The antibody Fv in this run covered a mixed surface on a DUF4326 domain-containing protein from Brachybacterium: histidine-bearing loops, a short stretch of strand, and a helical region with both acidic and hydrophobic side chains. All structures and binding outcomes here were computed, and none was measured.

Target sequence: MSPKRIRQRRTKGWRKPEGAVSVTRATKRGNHYRIVPVGRGYAVKDHHDEDWGRYPTIREARARAVQLYRVDVTDIDQGDIPQIQQELAGKDLMCWCPLDQPCHADVLLELANGADS

Starting design: VH: DVQLQESGPSLVKPSQTLSLTCSVTGDSLTDYSISWIRKFPGNRLEYMGYVYYRRRTYYNPSLKSRISITRDTSKNQYYLDLNSVTTEDTATYYCANGTLDYWGQGTLVTVSA VL: DIVLTQSPATLSVTPGNSVSLSCRASQSISNQLHWYQQKSHESPRLLIKFMSILESGIPSRFSGSGSGTDFTLSINSVETEDFGMYFCQQQLDLSLTFGGGTKLEIK

Modelled complex:
């Protein structure tokens, strides 16, 4: 069965599936680009509170945060992809994002389990 | 209260490497994103590239073969190297934060024989 | 490869009058457009971010508006301190290109 993204929850009765790896912001492979509500919209901010975009919907803001994350982890000079494959290949990944929304965990699934030979 | 200051030579000969330093003070952060921008005679601005935390870089494609942006987080310093300069690289060089909210004073670099 | 075209190249105005500066993008950039002011021998100063959000400390006589390709910086009742260069800059893609600038000068 192919590795998949799992939505991490805080609801009563939810339990972490055995063998799944959390990739939330507090973890090594978390996305440091945050979605911050501003007025009627959303800002995408980094760990220095620098503003990388303003969007009317959370879906657009999440897409931007994922785009920036992809650039961060695919920089060939940093060598992250082999380590991502070593650590995460074959594992389900957990994050807080709804399954129908953009999430950096989908980038990690692609990179860890891709057809890359 | 972040402050940025460019330093380096004001005169460089053609074919040499232009090397500049951006020093960051007034903040306790040590892995700041820094961009380099230059202003040509005639007031045109060109975004050159940046270095981000975890040493990620982005370079303007027009400069990608000649440019290197690096950092030393222990000194809170960020470096621009531009190789094989010509007189067309004469400009005022600025460092700024990654989203260009705060800029240094700028330093004029003249490339001439 | 987003090109920003600013017009006019130079705008002469008597203090107290109002002006509008134009920036046109070669493709839609949504609201990812910033405006900077640069006076002689000074560094660029951010005025307006994301098309219409006034930066802290910038006088309210500055305002920004537009749509995905056509953007306007307006200055109501220009003051003598407003003369200098004005640049637009896009943040949609990582190239972060600038417009060619508009020089605002005293008439």
């Amino acid at each position: 069965m192919s590795p998949k993204r799992i939505r991490q929850r805080r609801t009563k009765g939810w339990r972490k599936p055995e063998g799944a790896v959390s990739v939330t912001r507090a973890t090594k492979r978390g996305n440091h680009y945050r979605i911050v509500p501003v007025g009627r919209g959303y800002a995408v901010k980094d760990h220095h509170d620098e503003d990388w975009g303003r969007y009317p919907t959370i879906r657009e803001a999440r897409a931007r945060a994922v785009q920036l994350y992809r650039v961060d982890v695919t920089d060939i000079d940093q060598g992250d992809i082999p380590q991502i494959q070593q650590e995460l290949a074959g594992k389900d990944l957990m994050c807080w994002c709804p399954l129908d929304q953009p999430c950096h965990a989908d980038v990690l699934l692609e990179l860890a389990n891709g057809a890359d030979s | 209260d972040v402050q940025l200051q460019e330093s380096g030579p004001s005169l460089v000969k053609p074919s040499q490497t232009l090397s500049l330093t951006c020093s960051v003070t007034g903040d306790s952060l040590t892995d700041y994103s820094i961009s380099w921008i230059r202003k040509f005679p005639g007031n045109r601005l060109e975004y050159m590239g940046y270095v981000y935390y975890r040493r990620r870089t982005y370079y303007n494609p027009s400069l990608k073969s000649r440019i290197s942006i690096t950092r030393d987080t222990s000194k809170n310093q960020y470096y621009l190297d531009l190789n094989s300069v010509t007189t067309e690289d004469t400009a005022t060089y600025y460092c700024a934060n990654g989203t260009l909210d705060y800029w240094g004073q700028g330093t004029l670099v003249t490339v001439s024989a | 490869d987003i090109v920003l075209t600013q017009s006019p190249a130079t705008l002469s105005v008597t203090p107290g009058n109002s002006v509008s500066l134009s920036c046109r993008a070669s493709q839609s950039i949504s609201n990812q457009l910033h405006w900077y002011q640069q006076k002689s021998h000074e560094s660029p100063r951010l005025l307006i971010k994301f098309m219409s959000i006034l930066e802290s400390g910038i006088p309210s006589r500055f305002s920004g508006s537009g749509s995905g390709t056509d953007f306007t910086l307006s200055i109501n009742s220009v003051e003598t301190e407003d003369f200098g260069m004005y640049f637009c800059q896009q943040q949609l893609d990582l190239s972060l290109t600038f417009g060619g600038g508009t020089k605002l000068e005293i008439k």

Numbering runs sequentially along each chain, without an antibody numbering scheme. Each variant was compared with the template, meaning the best design up to that point.

## Variant 1: VL F50V

The first substitution was F to V at position 50 of VL, in CDR-L2, where the ring lay against target D51, G53 and R54. According to the prediction, the variant bound far worse than the template. It could not be placed reliably, perhaps because a short, branched side chain cannot cover that stretch.

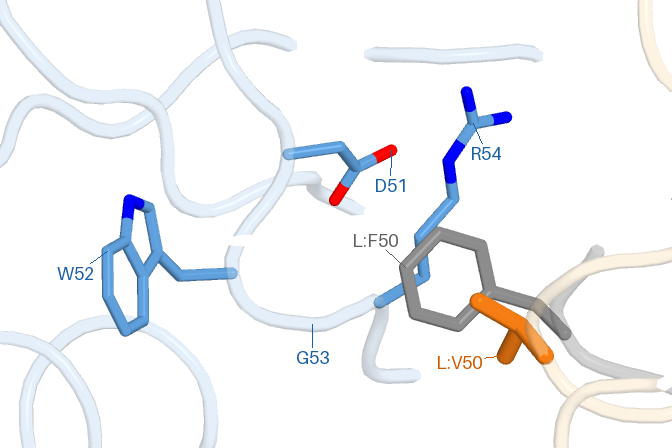
VL F50V beside target D51, W52, G53 and R54, with the old side chain gray, the new one orange and the target blue. In every panel, a dashed line is a polar contact in that particular model; only those that persist from model to model count as bonds in the text.

## Variant 2: VL Q32Y

Next came Q to Y at position 32 of VL, a CDR-L1 residue hydrogen-bonded to the backbone of target R54. This left a much weaker predicted binder, with no dependable pose. Tyrosine may have been too bulky for the space.

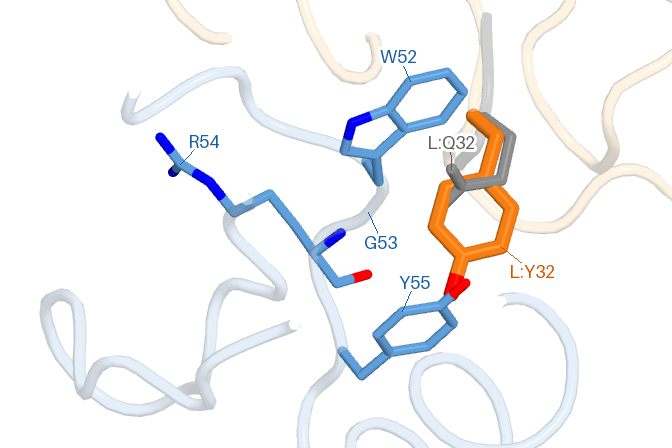
VL Q32Y laid onto the earlier pose, with target W52, G53, R54 and Y55.

## Variant 3: VL F50S

F to S at position 50 of VL again removed the ring covering target D51, G53 and R54. The computed outcome was strongly negative for binding. The binder's placement became uncertain, and serine presumably supplied too little surface, as valine had.

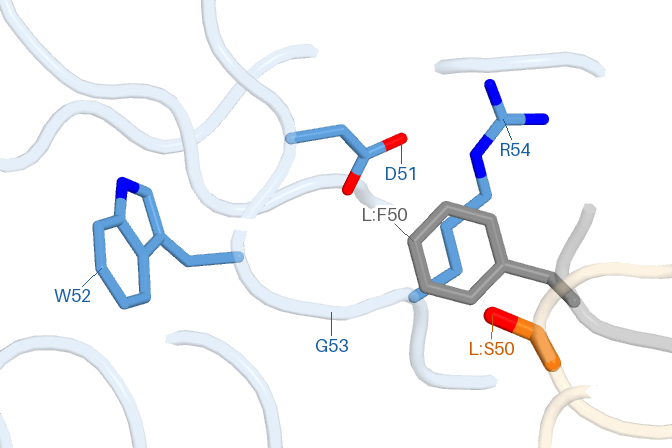
VL F50S with target D51, W52, G53 and R54.

## Variant 4: VH G98R

G to R at position 98 of VH changed a CDR-H3 residue that only grazed target E50 and W52. Predicted binding was enhanced, and this became the template.

The arginine formed a salt bridge with target D72, hydrogen-bonded to Y33 and rested against W52. Its long, positively charged side chain probably suited this acidic, aromatic site. The pose also shifted: VH Y50 met target I76 and VL Q32 gained a hydrogen bond to target R64, while VH L29 left target H48.

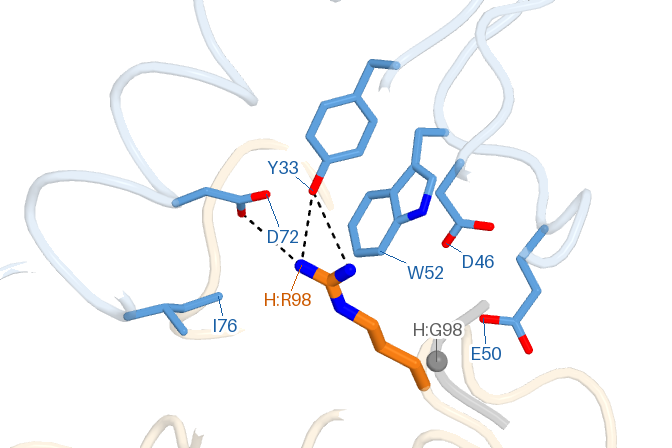
VH G98R with target Y33, D46, E50, W52, D72 and I76.

## Variant 5: VL F50H

H replaced a ring that now touched target W52 as well as D51, G53 and R54, in the substitution F to H at position 50 of VL. The modelled association seemed to hold, and the template stayed. Histidine lay against D51, W52 and G53, with hydrogen bonds to D51 and the backbones of D51 and G53. A flat ring with added polar contacts apparently made up for losing R54.

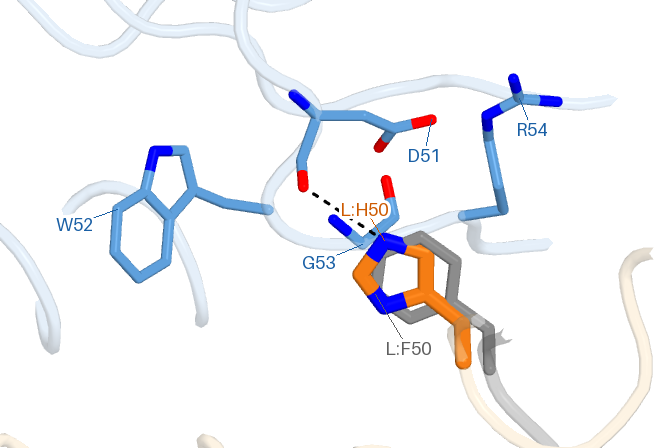
VL F50H with target D51, W52, G53 and R54.

## Variant 6: VL K49L

K to L at position 49 of VL removed a framework positive charge close to the similarly charged target R54. Versus the template, it was predicted to bind far worse. No reliable pose emerged, and the contacts do not explain why removing an apparent repulsion hurt.

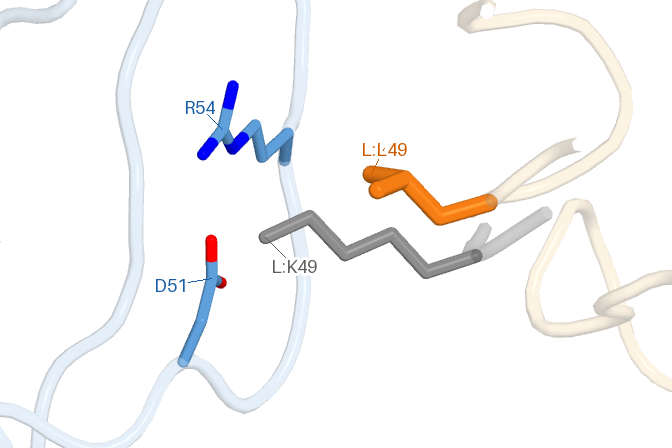
VL K49L with target D51 and R54.

## Variant 7: VL L94I

L to I at position 94 of VL altered a CDR-L3 side chain nestled against target V71 and I76. The prediction had it binding about as well as the template, which was kept. Isoleucine retained only V71, suggesting that a similar hydrophobic shape was enough.

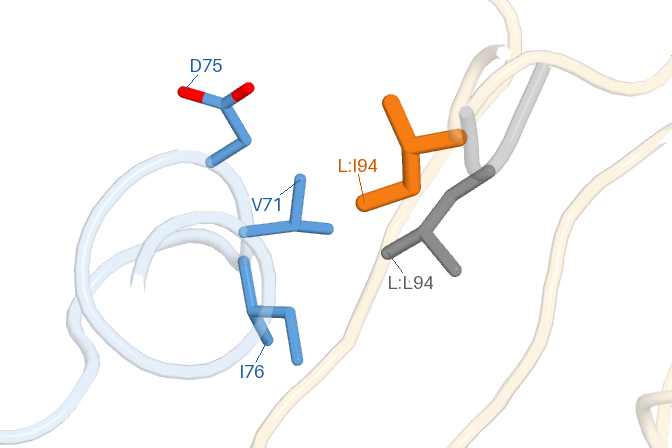
VL L94I with target V71, D75 and I76.

## Variant 8: VH Y50M

Y to M at position 50 of VH replaced the CDR-H2 ring touching target I76. This left a weaker predicted binder. Methionine made no lasting target contact, and VH R56 traded target I76 for Q78. Uncovering the hydrophobic I76 was the likely cost.

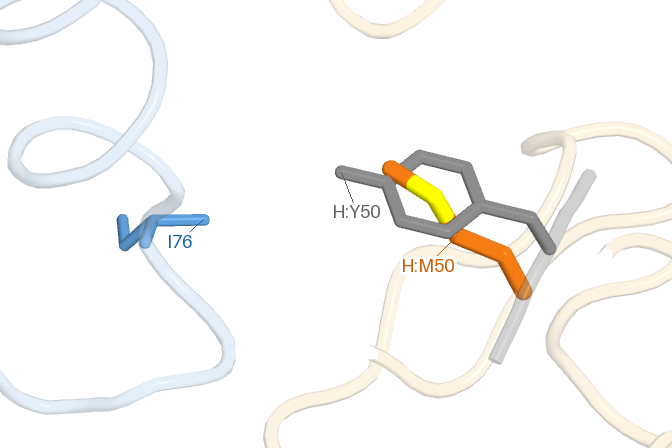
VH Y50M with target I76.

## Variant 9: VH D31N

D to N at position 31 of VH changed a CDR-H1 residue whose backbone hydrogen-bonded to target H48. The computed effect on binding was negative. That bond survived, so the contacts give no explanation, though the lost negative charge may have mattered.

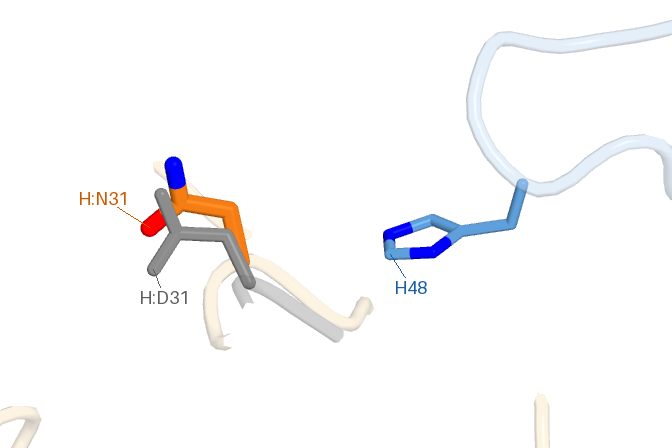
VH D31N with target H48, the old binder laid onto the new pose.

## Variant 10: VH Y52W

Y to W at position 52 of VH enlarged a CDR-H2 ring that touched and hydrogen-bonded to target H47. Predicted binding was essentially unaffected, so the template stood. Tryptophan contacted target I76 instead, apparently exchanging one useful interaction for another.

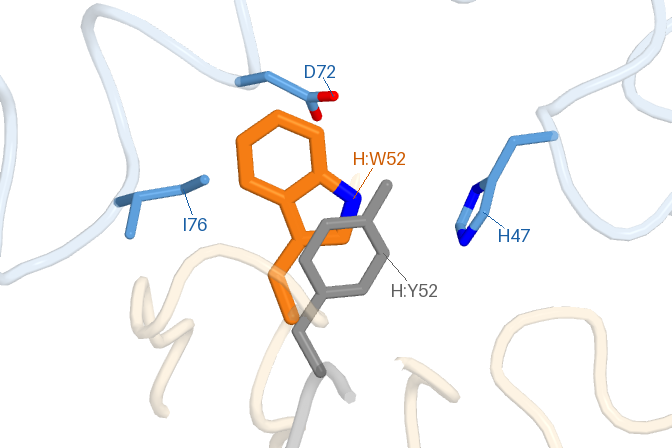
VH Y52W with target H47, D72 and I76.

## Variant 11: VL F50N

F to N at position 50 of VL put a small amide in place of the ring spanning target D51 through R54. The modelled association seemed to deteriorate. Asparagine reached only G53, and VL K49 was no longer near target R54. Histidine's tolerance therefore probably depended on its ring as well as its polarity.

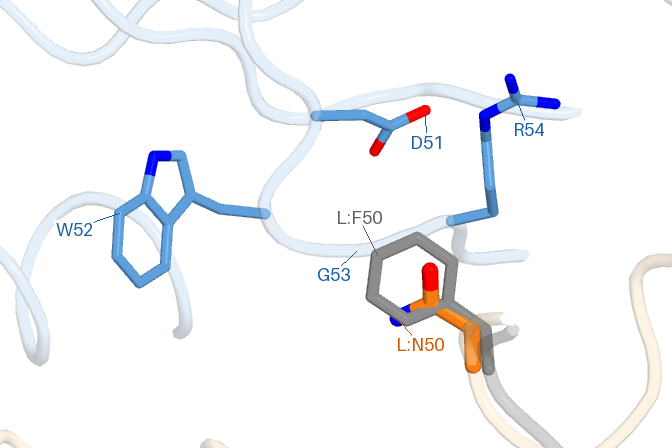
VL F50N with target D51, W52, G53 and R54.

## Variant 12: VL L94D

L to D at position 94 of VL introduced a charge where leucine met target V71 and I76. Against the template, it was predicted to bind far worse. The complex had no trustworthy arrangement. Unlike isoleucine, aspartate would suit this greasy patch poorly and could be repelled by nearby target D72 and D75.

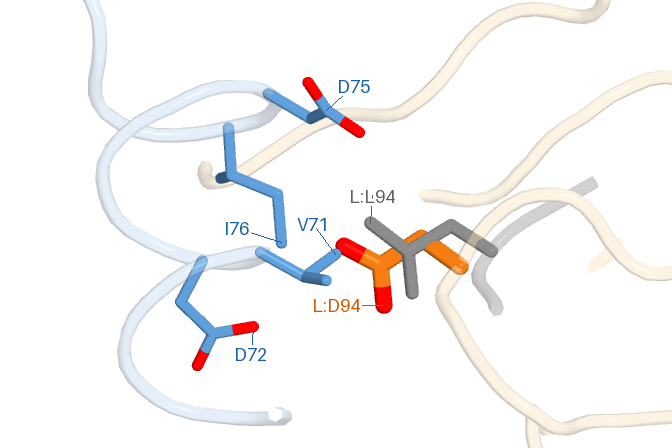
VL L94D laid onto the earlier pose, with target V71, D72, D75 and I76.

## Variant 13: VH S33L

S to L at position 33 of VH enlarged a CDR-H1 residue that just brushed target H48. According to the prediction, it bound worse than the template. Leucine made fuller contact with H48, but VH Y50 lost target I76, so the extra bulk may have disturbed the fit nearby.

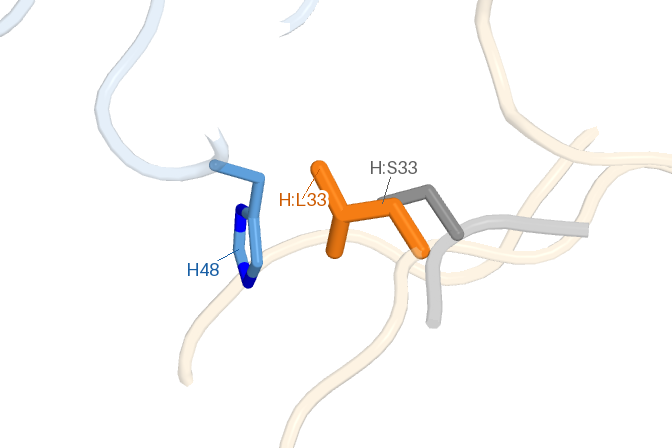
VH S33L with target H48.

## Variant 14: VH T99Y

T to Y at position 99 of VH changed a CDR-H3 residue sitting against target W52. This left a far weaker predicted binder, without a well-defined pose. There was probably no room for a large ring so central in the interface.

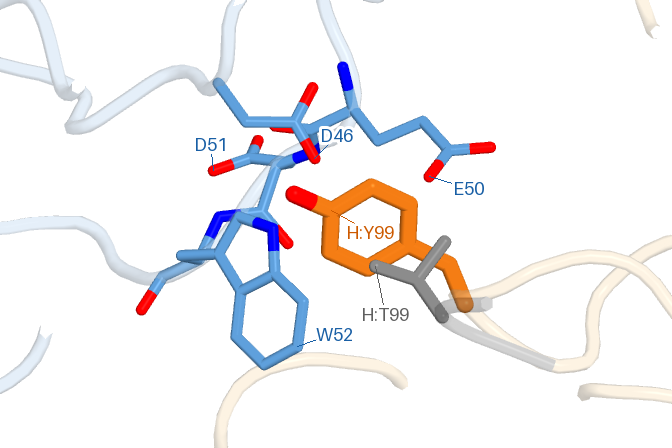
VH T99Y laid onto the earlier pose, with target D46, E50, D51 and W52.

## Variant 15: VL F50M

F to M at position 50 of VL set a flexible hydrophobic chain where the ring covered target D51 through R54. The computed outcome was negative for binding. Methionine kept D51, G53 and R54 but missed W52. Elsewhere, VH K64 gained a salt bridge with target D77 and VH Y50 lost target I76. Hydrophobicity alone apparently could not replace a flat ring.

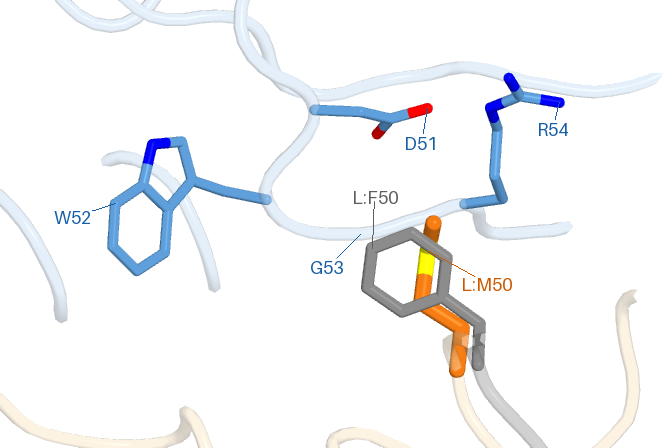
VL F50M with target D51, W52, G53 and R54.

## Variant 16: VL Q32L

Q to L at position 32 of VL replaced an amide that by now hydrogen-bonded to target Y55 and R64. Predicted binding was enhanced, and the substitution joined VH R98 in the template. Leucine gave up both bonds and leaned on R64. A medium-sized nonpolar group may have fitted arginine's aliphatic stem without tyrosine's bulk, although tyrosine was tried before the pose shifted.

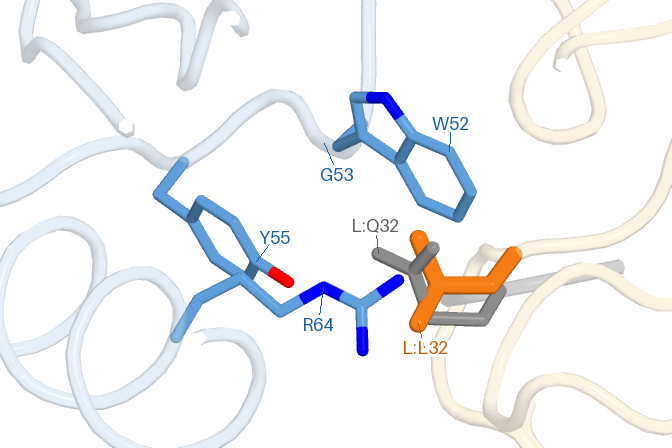
VL Q32L with target W52, G53, Y55 and R64.

## Variant 17: VL D93G

D to G at position 93 of VL removed a CDR-L3 side chain with no persistent target contact. The modelled association seemed to hold, and the template was unchanged. Glycine only skimmed target Q67, so this side chain probably contributed little.

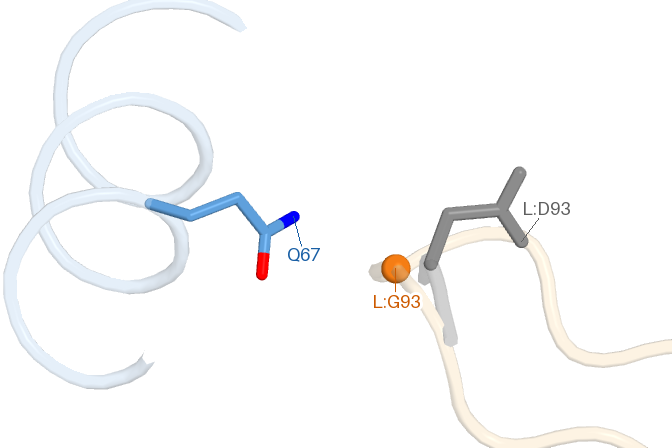
VL D93G with target Q67.

## Variant 18: VH Y53F

Y to F at position 53 of VH took the hydroxyl off a CDR-H2 ring resting on target H47. Versus the template, it was predicted to bind better and was carried forward. Phenylalanine touched both target H32 and H47, perhaps settling more closely without a hydroxyl to accommodate.

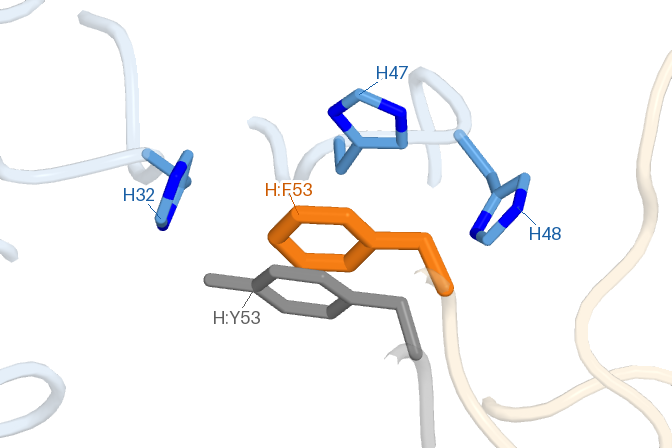
VH Y53F with target H32, H47 and H48.

## What the predictions favor

The best design combined VH G98R, VH Y53F and VL Q32L. It was predicted to bind far better than the start, with a confidently modelled interface.

Final design: VH: DVQLQESGPSLVKPSQTLSLTCSVTGDSLTDYSISWIRKFPGNRLEYMGYVYFRRRTYYNPSLKSRISITRDTSKNQYYLDLNSVTTEDTATYYCANRTLDYWGQGTLVTVSA VL: DIVLTQSPATLSVTPGNSVSLSCRASQSISNLLHWYQQKSHESPRLLIKFMSILESGIPSRFSGSGSGTDFTLSINSVETEDFGMYFCQQQLDLSLTFGGGTKLEIK

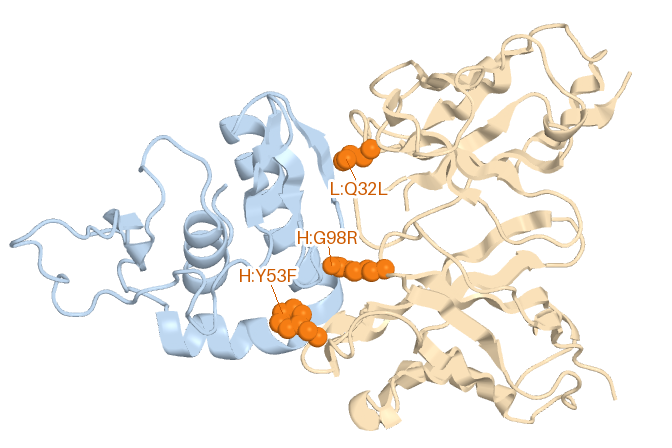
The whole final complex, with the target pale blue, the binder pale orange and the side chains that differ from the start as orange spheres.

The predictions favor arginine at VH 98, which in the final model paired with target D46 and D72 and contacted Y33 and W52. They favor a flat ring, F or H, at VL 50 over target D51 to G53, and phenylalanine at VH 53 against target H32 and H47. Leucine suits VL 32 beside target R64, and L or I suits VL 94 at target V71. Tyrosine is preferred over methionine at VH 50, while VH 52 accepts Y or W.

They disfavor nonaromatic replacements at VL 50, aspartate at VL 94, tyrosine at VH 99 or VL 32, and leucine at VH 33. They also favor keeping VL K49 and VH D31, even though the contacts do not show why.